A histidine on the face of a helix marks the binding site on this target, a DUF1844 domain-containing protein from Archaea. A loop bearing methionine and proline lies nearby, and another helix offers a strip of aliphatic side chains.

Target sequence: MSDDILQSEESIKFFSLIHMLQRSALVGLGLMPDHEGEFTPHLEEAKAAIDLIGMLQKRTEGNLEDVEQTLLQGILTELRMQFVQAPKEVERKQAEEQAAEELKQTFEDPQSASVETLIDDDEGSDSEE

The starting design is a 72-residue minibinder that meets the site with two helices and the loop between them.

Starting sequence: SKEEIKKSIERIVNYMANVIKEDLENGWYSREEAKRMLARYLPLLDVLERKYGVEVPKEEFEKLYRKLEEAV

Modelled complex:
Amino acid sequence: MSDDILQSEESIKFFSLIHMLQRSALVGLGLMPDHEGEFTPHLEEAKAAIDLIGMLQKRTEGNLEDVEQTLLQGILTELRMQFVQAPKEVERKQAEEQAAEELKQTFEDPQSASVETLIDDDEGSDSEE
Amino acid sequence: SKEEIKKSIERIVNYMANVIKEDLENGWYSREEAKRMLARYLPLLDVLERKYGVEVPKEEFEKLYRKLEEAV
Repeated sequence: MSDDILQSEESIKFFSLIHMLQRSALVGLGLMPDHEGEFTPHLEEAKAAIDLIGMLQKRTEGNLEDVEQTLLQGILTELRMQFVQAPKEVERKQAEEQAAEELKQTFEDPQSASVETLIDDDEGSDSEE
Repeated sequence: SKEEIKKSIERIVNYMANVIKEDLENGWYSREEAKRMLARYLPLLDVLERKYGVEVPKEEFEKLYRKLEEAV
């Protein structure tokens, strides 16, 4: 009777802890905002949070329900995959920011804007069926 | 048994949905952050379905997702 309630409470407490660590890892990966609202990677902090989840997995080995163990492993595997890929994602984001900055500088030079290009649309080329 | 496994999955799914919902209501998550967290759990639900041969109620996640789009 009350065994299901007690198991639910312990499972909730455990995954509440895992959730907090997962959030910390995602913030460190730059995939969620920090306390200032910024998406800034701090890969050493991400690794520390991921390693804590791995420590909890080892310390709870043999003491979790099979479903709990499967879910925990899935969370850990995903975070480790994101961590391995994080340097490439930082490089991609930096390239996107650089491209956006270059476009912004183009707007700051109004004489170089080619408004005439927009006017020279060739409207008759698609009239053939 | 499969019924016990299914109950465990439903308990965990309900927990994940409630935590995300509470975090959003308390201002810890934006709507987009909550969607990102839900999206990270969807592949895990597929793994559980395949490993244990049970149906997981994905409709509850879709319902929560719609509520997150309506939350302000």

All structures and binding effects here are computed predictions, not experimental findings. Each step edits the parent sequence, meaning the best binder so far, and is compared with it.

The first step changes Val19 to Leu in the binder's first helix and Trp28 to Glu in its loop, and the variant is predicted to bind better. Valine touches target His19, while the longer leucine also reaches Ser16. Position 28 keeps its backbone hydrogen bond to target Arg23. The added packing may explain the gain, though neither edit is tested alone. Both carry forward.

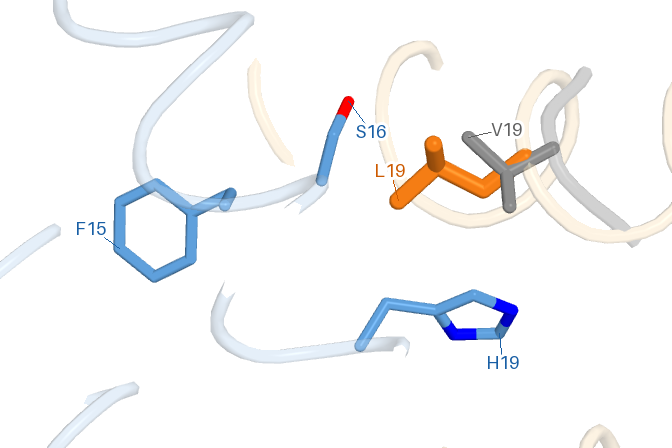
Val19 to Leu near target Phe15, Ser16 and His19, with the old side chain gray, the new one orange and target residues blue. Dashes in these pictures mark polar contacts in a single prediction; the text goes by what most predictions agree on, which may be fewer bonds.

With Arg36 to Ile, in the second helix, the modelled interface is about as good as that of the parent sequence. Isoleucine keeps contact with target Met32 but gives up Phe39, while binder Met37 picks up target His19. The long, charged side chain seems dispensable, but the edit is not kept.

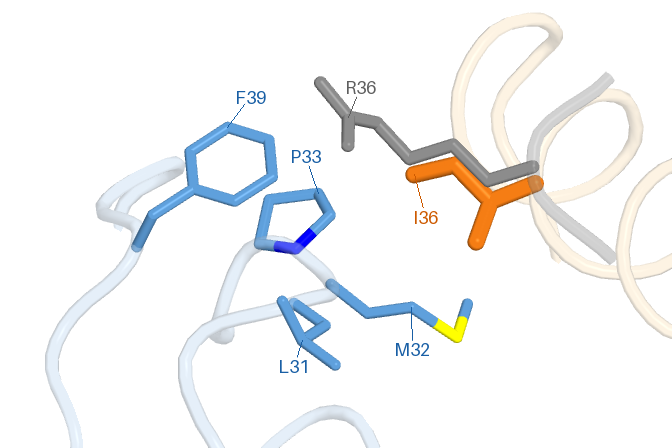
Arg36 to Ile near target Leu31, Met32, Pro33 and Phe39.

The next step combines Ile12 to Met, Glu28 to Arg, Arg40 to His and Tyr52 to Ser, and predicted affinity falls sharply. No reliable bound structure emerges. In the parent sequence, Arg40 forms a salt bridge with target Glu78, and Tyr52 hydrogen-bonds to target Asp66 and Thr70. Histidine and serine may be too short to replace them, but the blame cannot be divided among the edits.

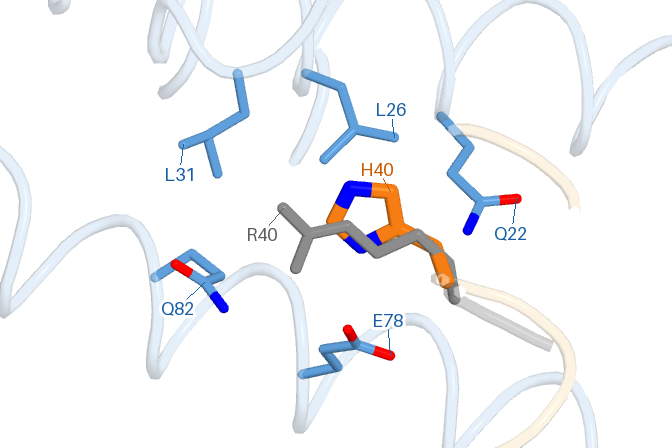
Arg40 to His near target Gln22, Leu26, Glu78 and Gln82.

Modelling suggests that with Met16 to Glu, Leu19 to Phe, Arg40 to Gly and Tyr52 to Phe, the binder loses much of its affinity. Its placement becomes uncertain. Glutamate brings a charge to a position that rested on target Leu71, glycine removes the salt bridge, and Phe52 lacks tyrosine's hydrogen-bonding hydroxyl. Any of these could be costly, and the parent sequence stands.

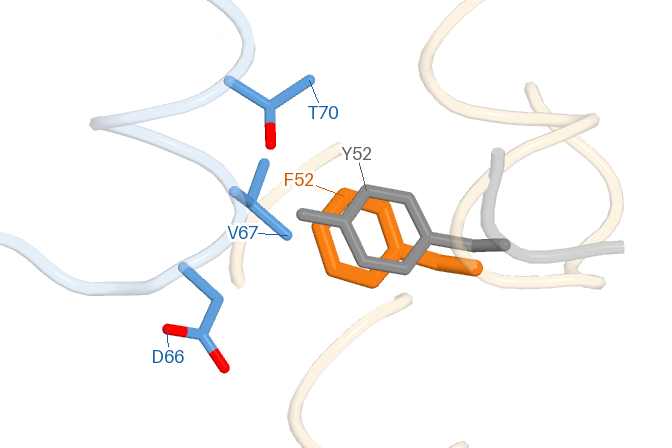
Tyr52 to Phe near target Asp66, Val67 and Thr70.

A variant with Ile12 to Ser, Leu44 to Met, Leu48 to Ala and Tyr52 to Asn is expected to bind far worse. It cannot be docked with confidence. The original residues together cover the target helix from Asp66 to Ile75, so making three of them smaller or more polar probably strips away hydrophobic packing.

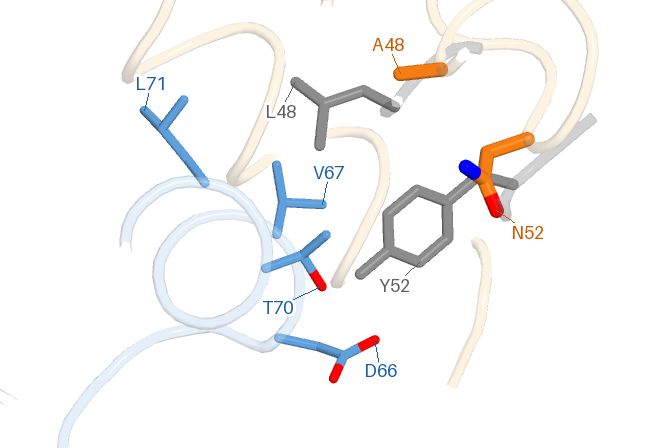
Tyr52 to Asn and Leu48 to Ala, laid onto the earlier pose, near target Asp66, Val67, Thr70 and Leu71.

For Glu33 to Arg, early in the second helix, the predicted interface is better than that of the parent sequence. Glutamate pairs with target Arg23. Arginine instead donates hydrogen bonds to the backbone of target Pro33 and Asp34, while still lying against Met32 and Pro33. Binder Asp23 takes over the salt bridge, and binder Tyr29 moves from target His19 and Arg23 to His35. A long hydrogen-bond donor appears to suit this loop's exposed carbonyls, and the edit is kept.

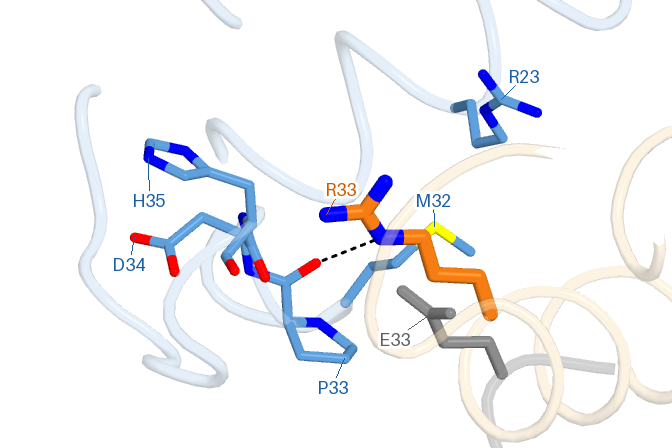
Glu33 to Arg near target Arg23, Met32, Pro33 and Asp34.

With Arg11 to His and Glu32 to Ile, predicted affinity drops steeply. The complex is too uncertain to read. Binder Arg11 had a salt bridge to target Glu65, which a shorter, mostly neutral histidine would struggle to keep, although the change at binder position 32, against target Pro33, may also matter.

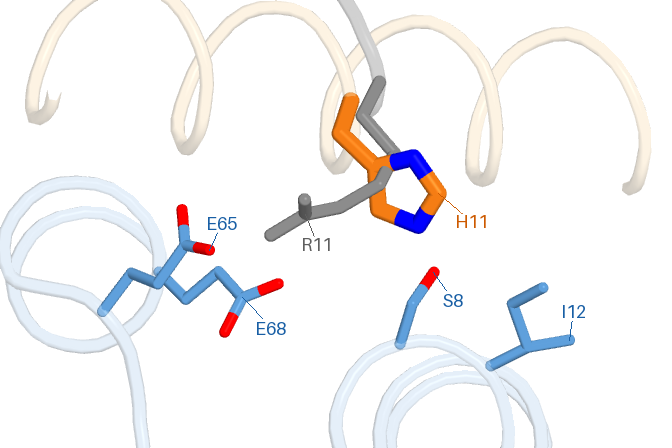
Arg11 to His, laid onto the earlier pose, near target Ser8, Ile12, Glu65 and Glu68.

Upon Leu19 to His, Glu32 to Ala, Leu44 to Met and Tyr52 to Met, the binder is modelled to lose a great deal of affinity. No dependable pose is found. Methionine cannot reproduce tyrosine's hydrogen bonds to target Asp66 and Thr70, and histidine puts a polar ring where leucine met target Ser16 and His19. Both are plausible causes, and the parent sequence is unchanged.

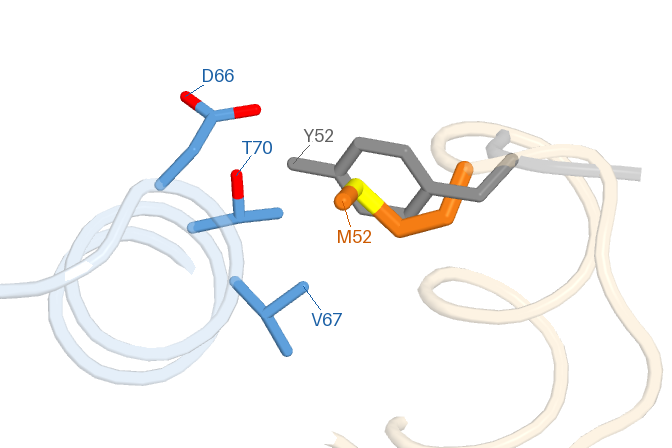
Tyr52 to Met, laid onto the earlier pose, near target Asp66, Val67 and Thr70.

The Tyr29 to Gln variant, altered in the binder's loop, is predicted to bind far worse. Tyrosine lies along target His35, Glu36 and Gly37 and hydrogen-bonds to the Glu36 backbone. With glutamine the binder finds no convincing placement, suggesting that the broad ring helps hold the two loops together in this parent sequence.

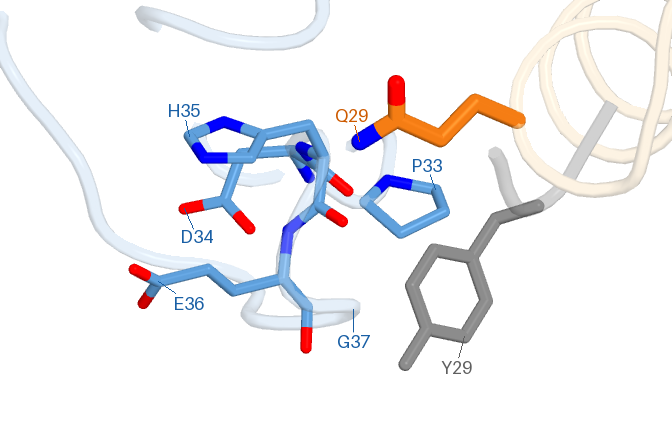
Tyr29 to Gln, laid onto the earlier pose, near target His35, Glu36 and Gly37.

Ile12 to Leu, in the first helix, gives a better computed interface than the parent sequence. Leucine retains target Val67 and Glu68 and adds Phe15 and Leu71, while binder Tyr41 gains a hydrogen bond to target Gln22. The two side chains are the same size, so shape is the likely reason: branching farther from the backbone seems to let leucine fit between two target helices. The edit carries forward.

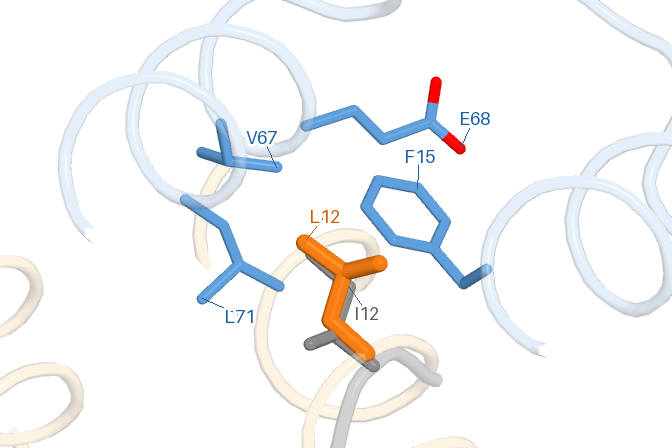
Ile12 to Leu among target Phe15, Val67, Glu68 and Leu71.

For Leu44 to Gln, in the second helix, predicted affinity goes down sharply. Leucine sits against target Leu71, Gly74 and Ile75, whereas glutamine ends up on Thr70 as the whole binder shifts. Binder Leu19 and Asp23 also lose packing against target Ser16 and His19, respectively. In this setting the polar amide seems unable to hold the nonpolar patch, and the edit is dropped.

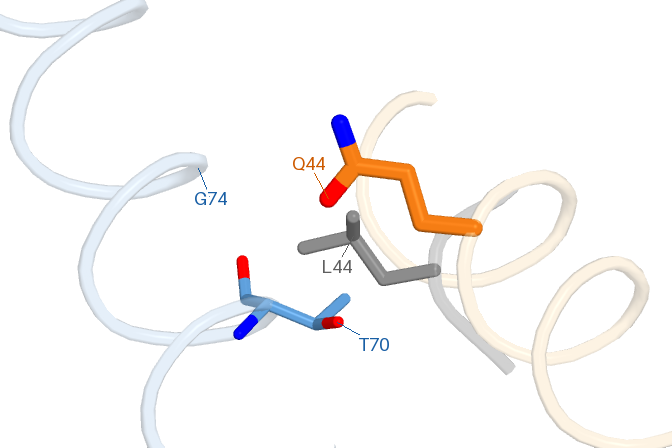
Leu44 to Gln near target Thr70 and Gly74, with the old binder laid onto the new pose.

Modelling of Arg33 to Glu indicates a large loss of affinity. Glutamate recovers its salt bridge with target Arg23, but binder Asp23 loses its own, and the hydrogen bond to the target Pro33 backbone disappears. This reversal supports the idea that position 33 is better spent on the target loop, and arginine stays.

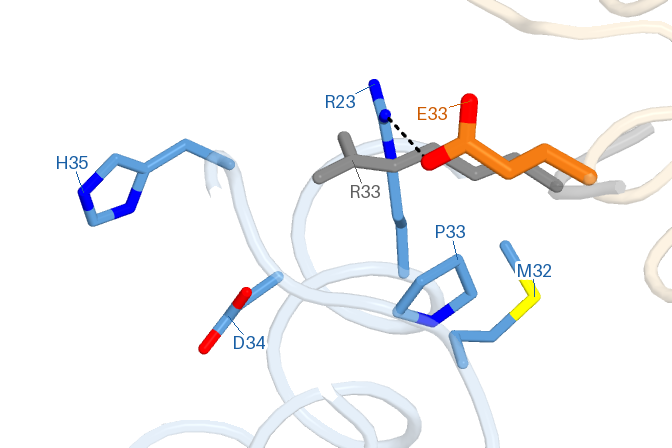
Arg33 to Glu near target Arg23, Met32, Pro33 and Asp34.

The variant with Leu19 to Tyr and Arg33 to Lys is expected to bind worse. Lysine keeps arginine's loop contacts, and tyrosine adds target Phe15 and hydrogen bonds to the backbone of target Ile12 and Ser16. These local contacts do not explain the decline. The cost may lie elsewhere, as binder Asp23 loses packing with target His19 and binder Tyr29 leaves target His35. Neither edit is kept.

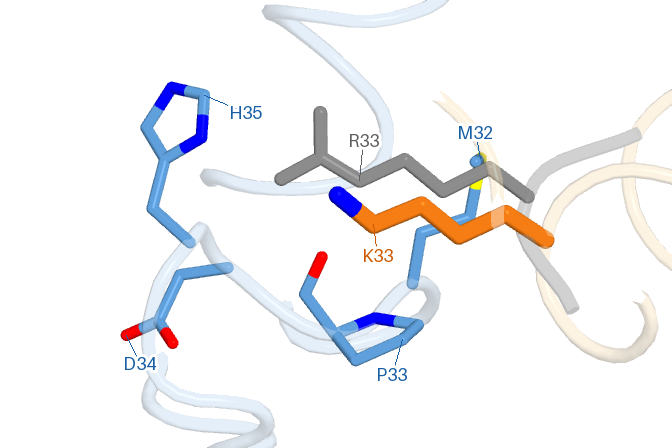
Arg33 to Lys near target Met32, Pro33, Asp34 and His35.

With Tyr29 to Gln, now in a binder carrying Leu12, the predicted interface is far worse than that of the parent sequence. Removing the ring from target His35, Glu36 and Gly37 again leaves no trustworthy pose, so better packing at position 12 evidently does not compensate.

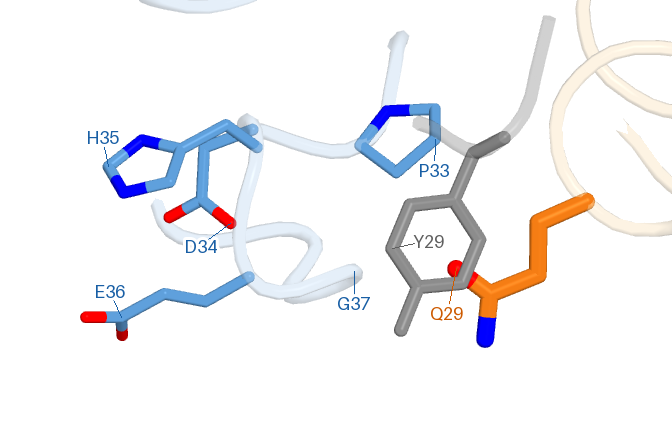
Tyr29 to Gln beside the target loop from Pro33 to Gly37.

The next step combines Tyr15 to Ile, Tyr29 to Gln, Arg36 to Val and Leu44 to Gln, and predicted affinity goes up. Binder Ile15 still meets target Ser11 and Ile12, without tyrosine's hydrogen bonds to target Ser8. Binder Gln29 has no steady partner, and Val36 keeps only target Met32. This time Gln44 stays on target Leu71, Gly74 and Ile75 and adds a hydrogen bond to the Gly74 backbone. Binder Leu19 and Lys51 gain packing against target Phe15 and Thr70, respectively.

All four edits carry forward, although each glutamine alone is strongly disfavored. Smaller residues at positions 15 and 36 may let the binder settle in a way that accommodates them, but no variant isolates the cause.

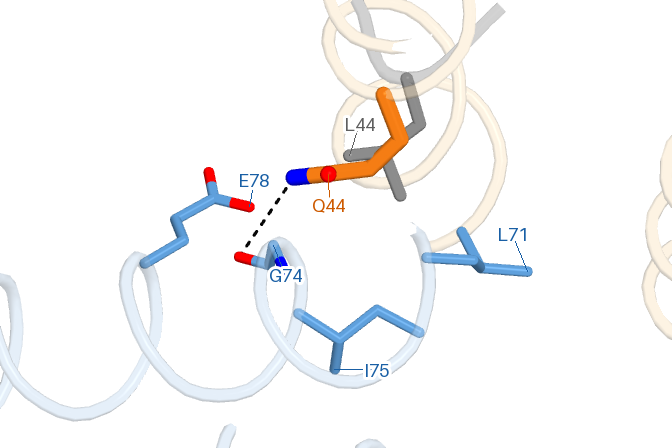
Leu44 to Gln near target Leu71, Gly74, Ile75 and Glu78.

Modelling suggests that with Arg33 to Lys alone, the binder roughly retains its affinity. Lysine rests against target Met32 and Pro33 without the backbone hydrogen bond, so a long, positive side chain may matter more than that bond. This also points toward Tyr19 as the liability in the earlier pair, though the background differs. The parent sequence keeps arginine.

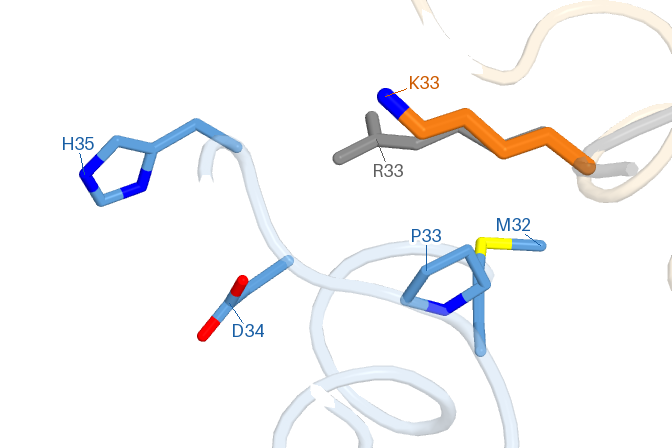
Arg33 to Lys beside the target loop from Met32 to His35.

A variant with Ser8 to Leu, Ile9 to Thr, Ile15 to Ala and Arg33 to Gly is predicted to bind worse. Binder Leu8 touches target Glu65 where serine made a hydrogen bond, and binder Arg11 loses its salt bridge to that glutamate. Thr9, Ala15 and Gly33 only graze their target partners: Val67, Ile12, and Met32 with Pro33, respectively. Thinner contact at both ends of the interface probably accounts for the loss, and the edits are discarded.

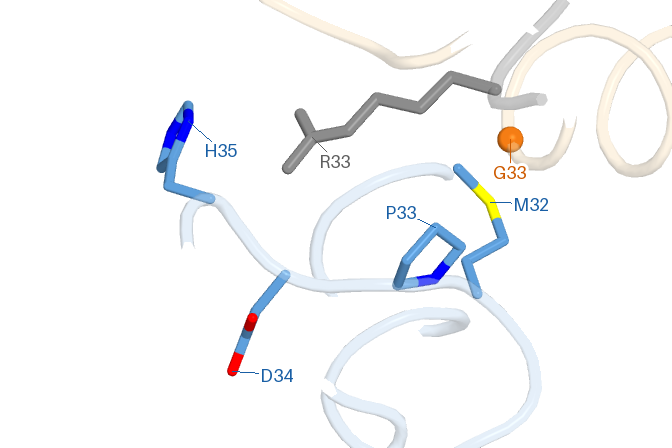
Arg33 to Gly near target Met32, Pro33, Asp34 and His35.

The best design overall differs from the start by Leu12, Ile15, Leu19, Glu28, Gln29, Arg33, Val36 and Gln44. It is predicted to bind far better than the starting design, with a confidently modelled interface.

Final sequence: SKEEIKKSIERLVNIMANLIKEDLENGEQSRERAKVMLARYLPQLDVLERKYGVEVPKEEFEKLYRKLEEAV

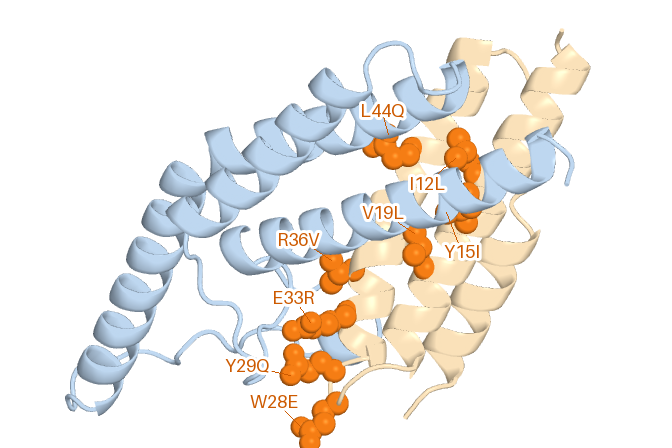
The final complex, with the target pale blue, the binder pale orange and side chains that differ from the start as orange spheres.

The predictions favor aliphatic packing along the binder's first helix, most clearly leucine at position 12 between target Phe15, Val67 and Leu71. Around target His19, the best design places Leu19, Met37, Tyr41 and Asp23, which also pairs with target Arg23. The target's Met32 and Pro33 favor arginine or lysine at binder position 33, while position 36 tolerates a smaller nonpolar residue. Binder Arg11 and Arg40, facing target Glu65 and Glu78, and binder Tyr52, on target Asp66 and Thr70, look worth preserving, though they are only ever replaced alongside other edits.

The predictions disfavor glutamate at binder position 33 and, less certainly, aromatic residues at 19 or small side chains against the target's Val67 to Ile75 strip. Glutamine at 29 or 44 is best avoided as a lone edit, and is favored only in the combination that includes both glutamines, Ile15 and Val36.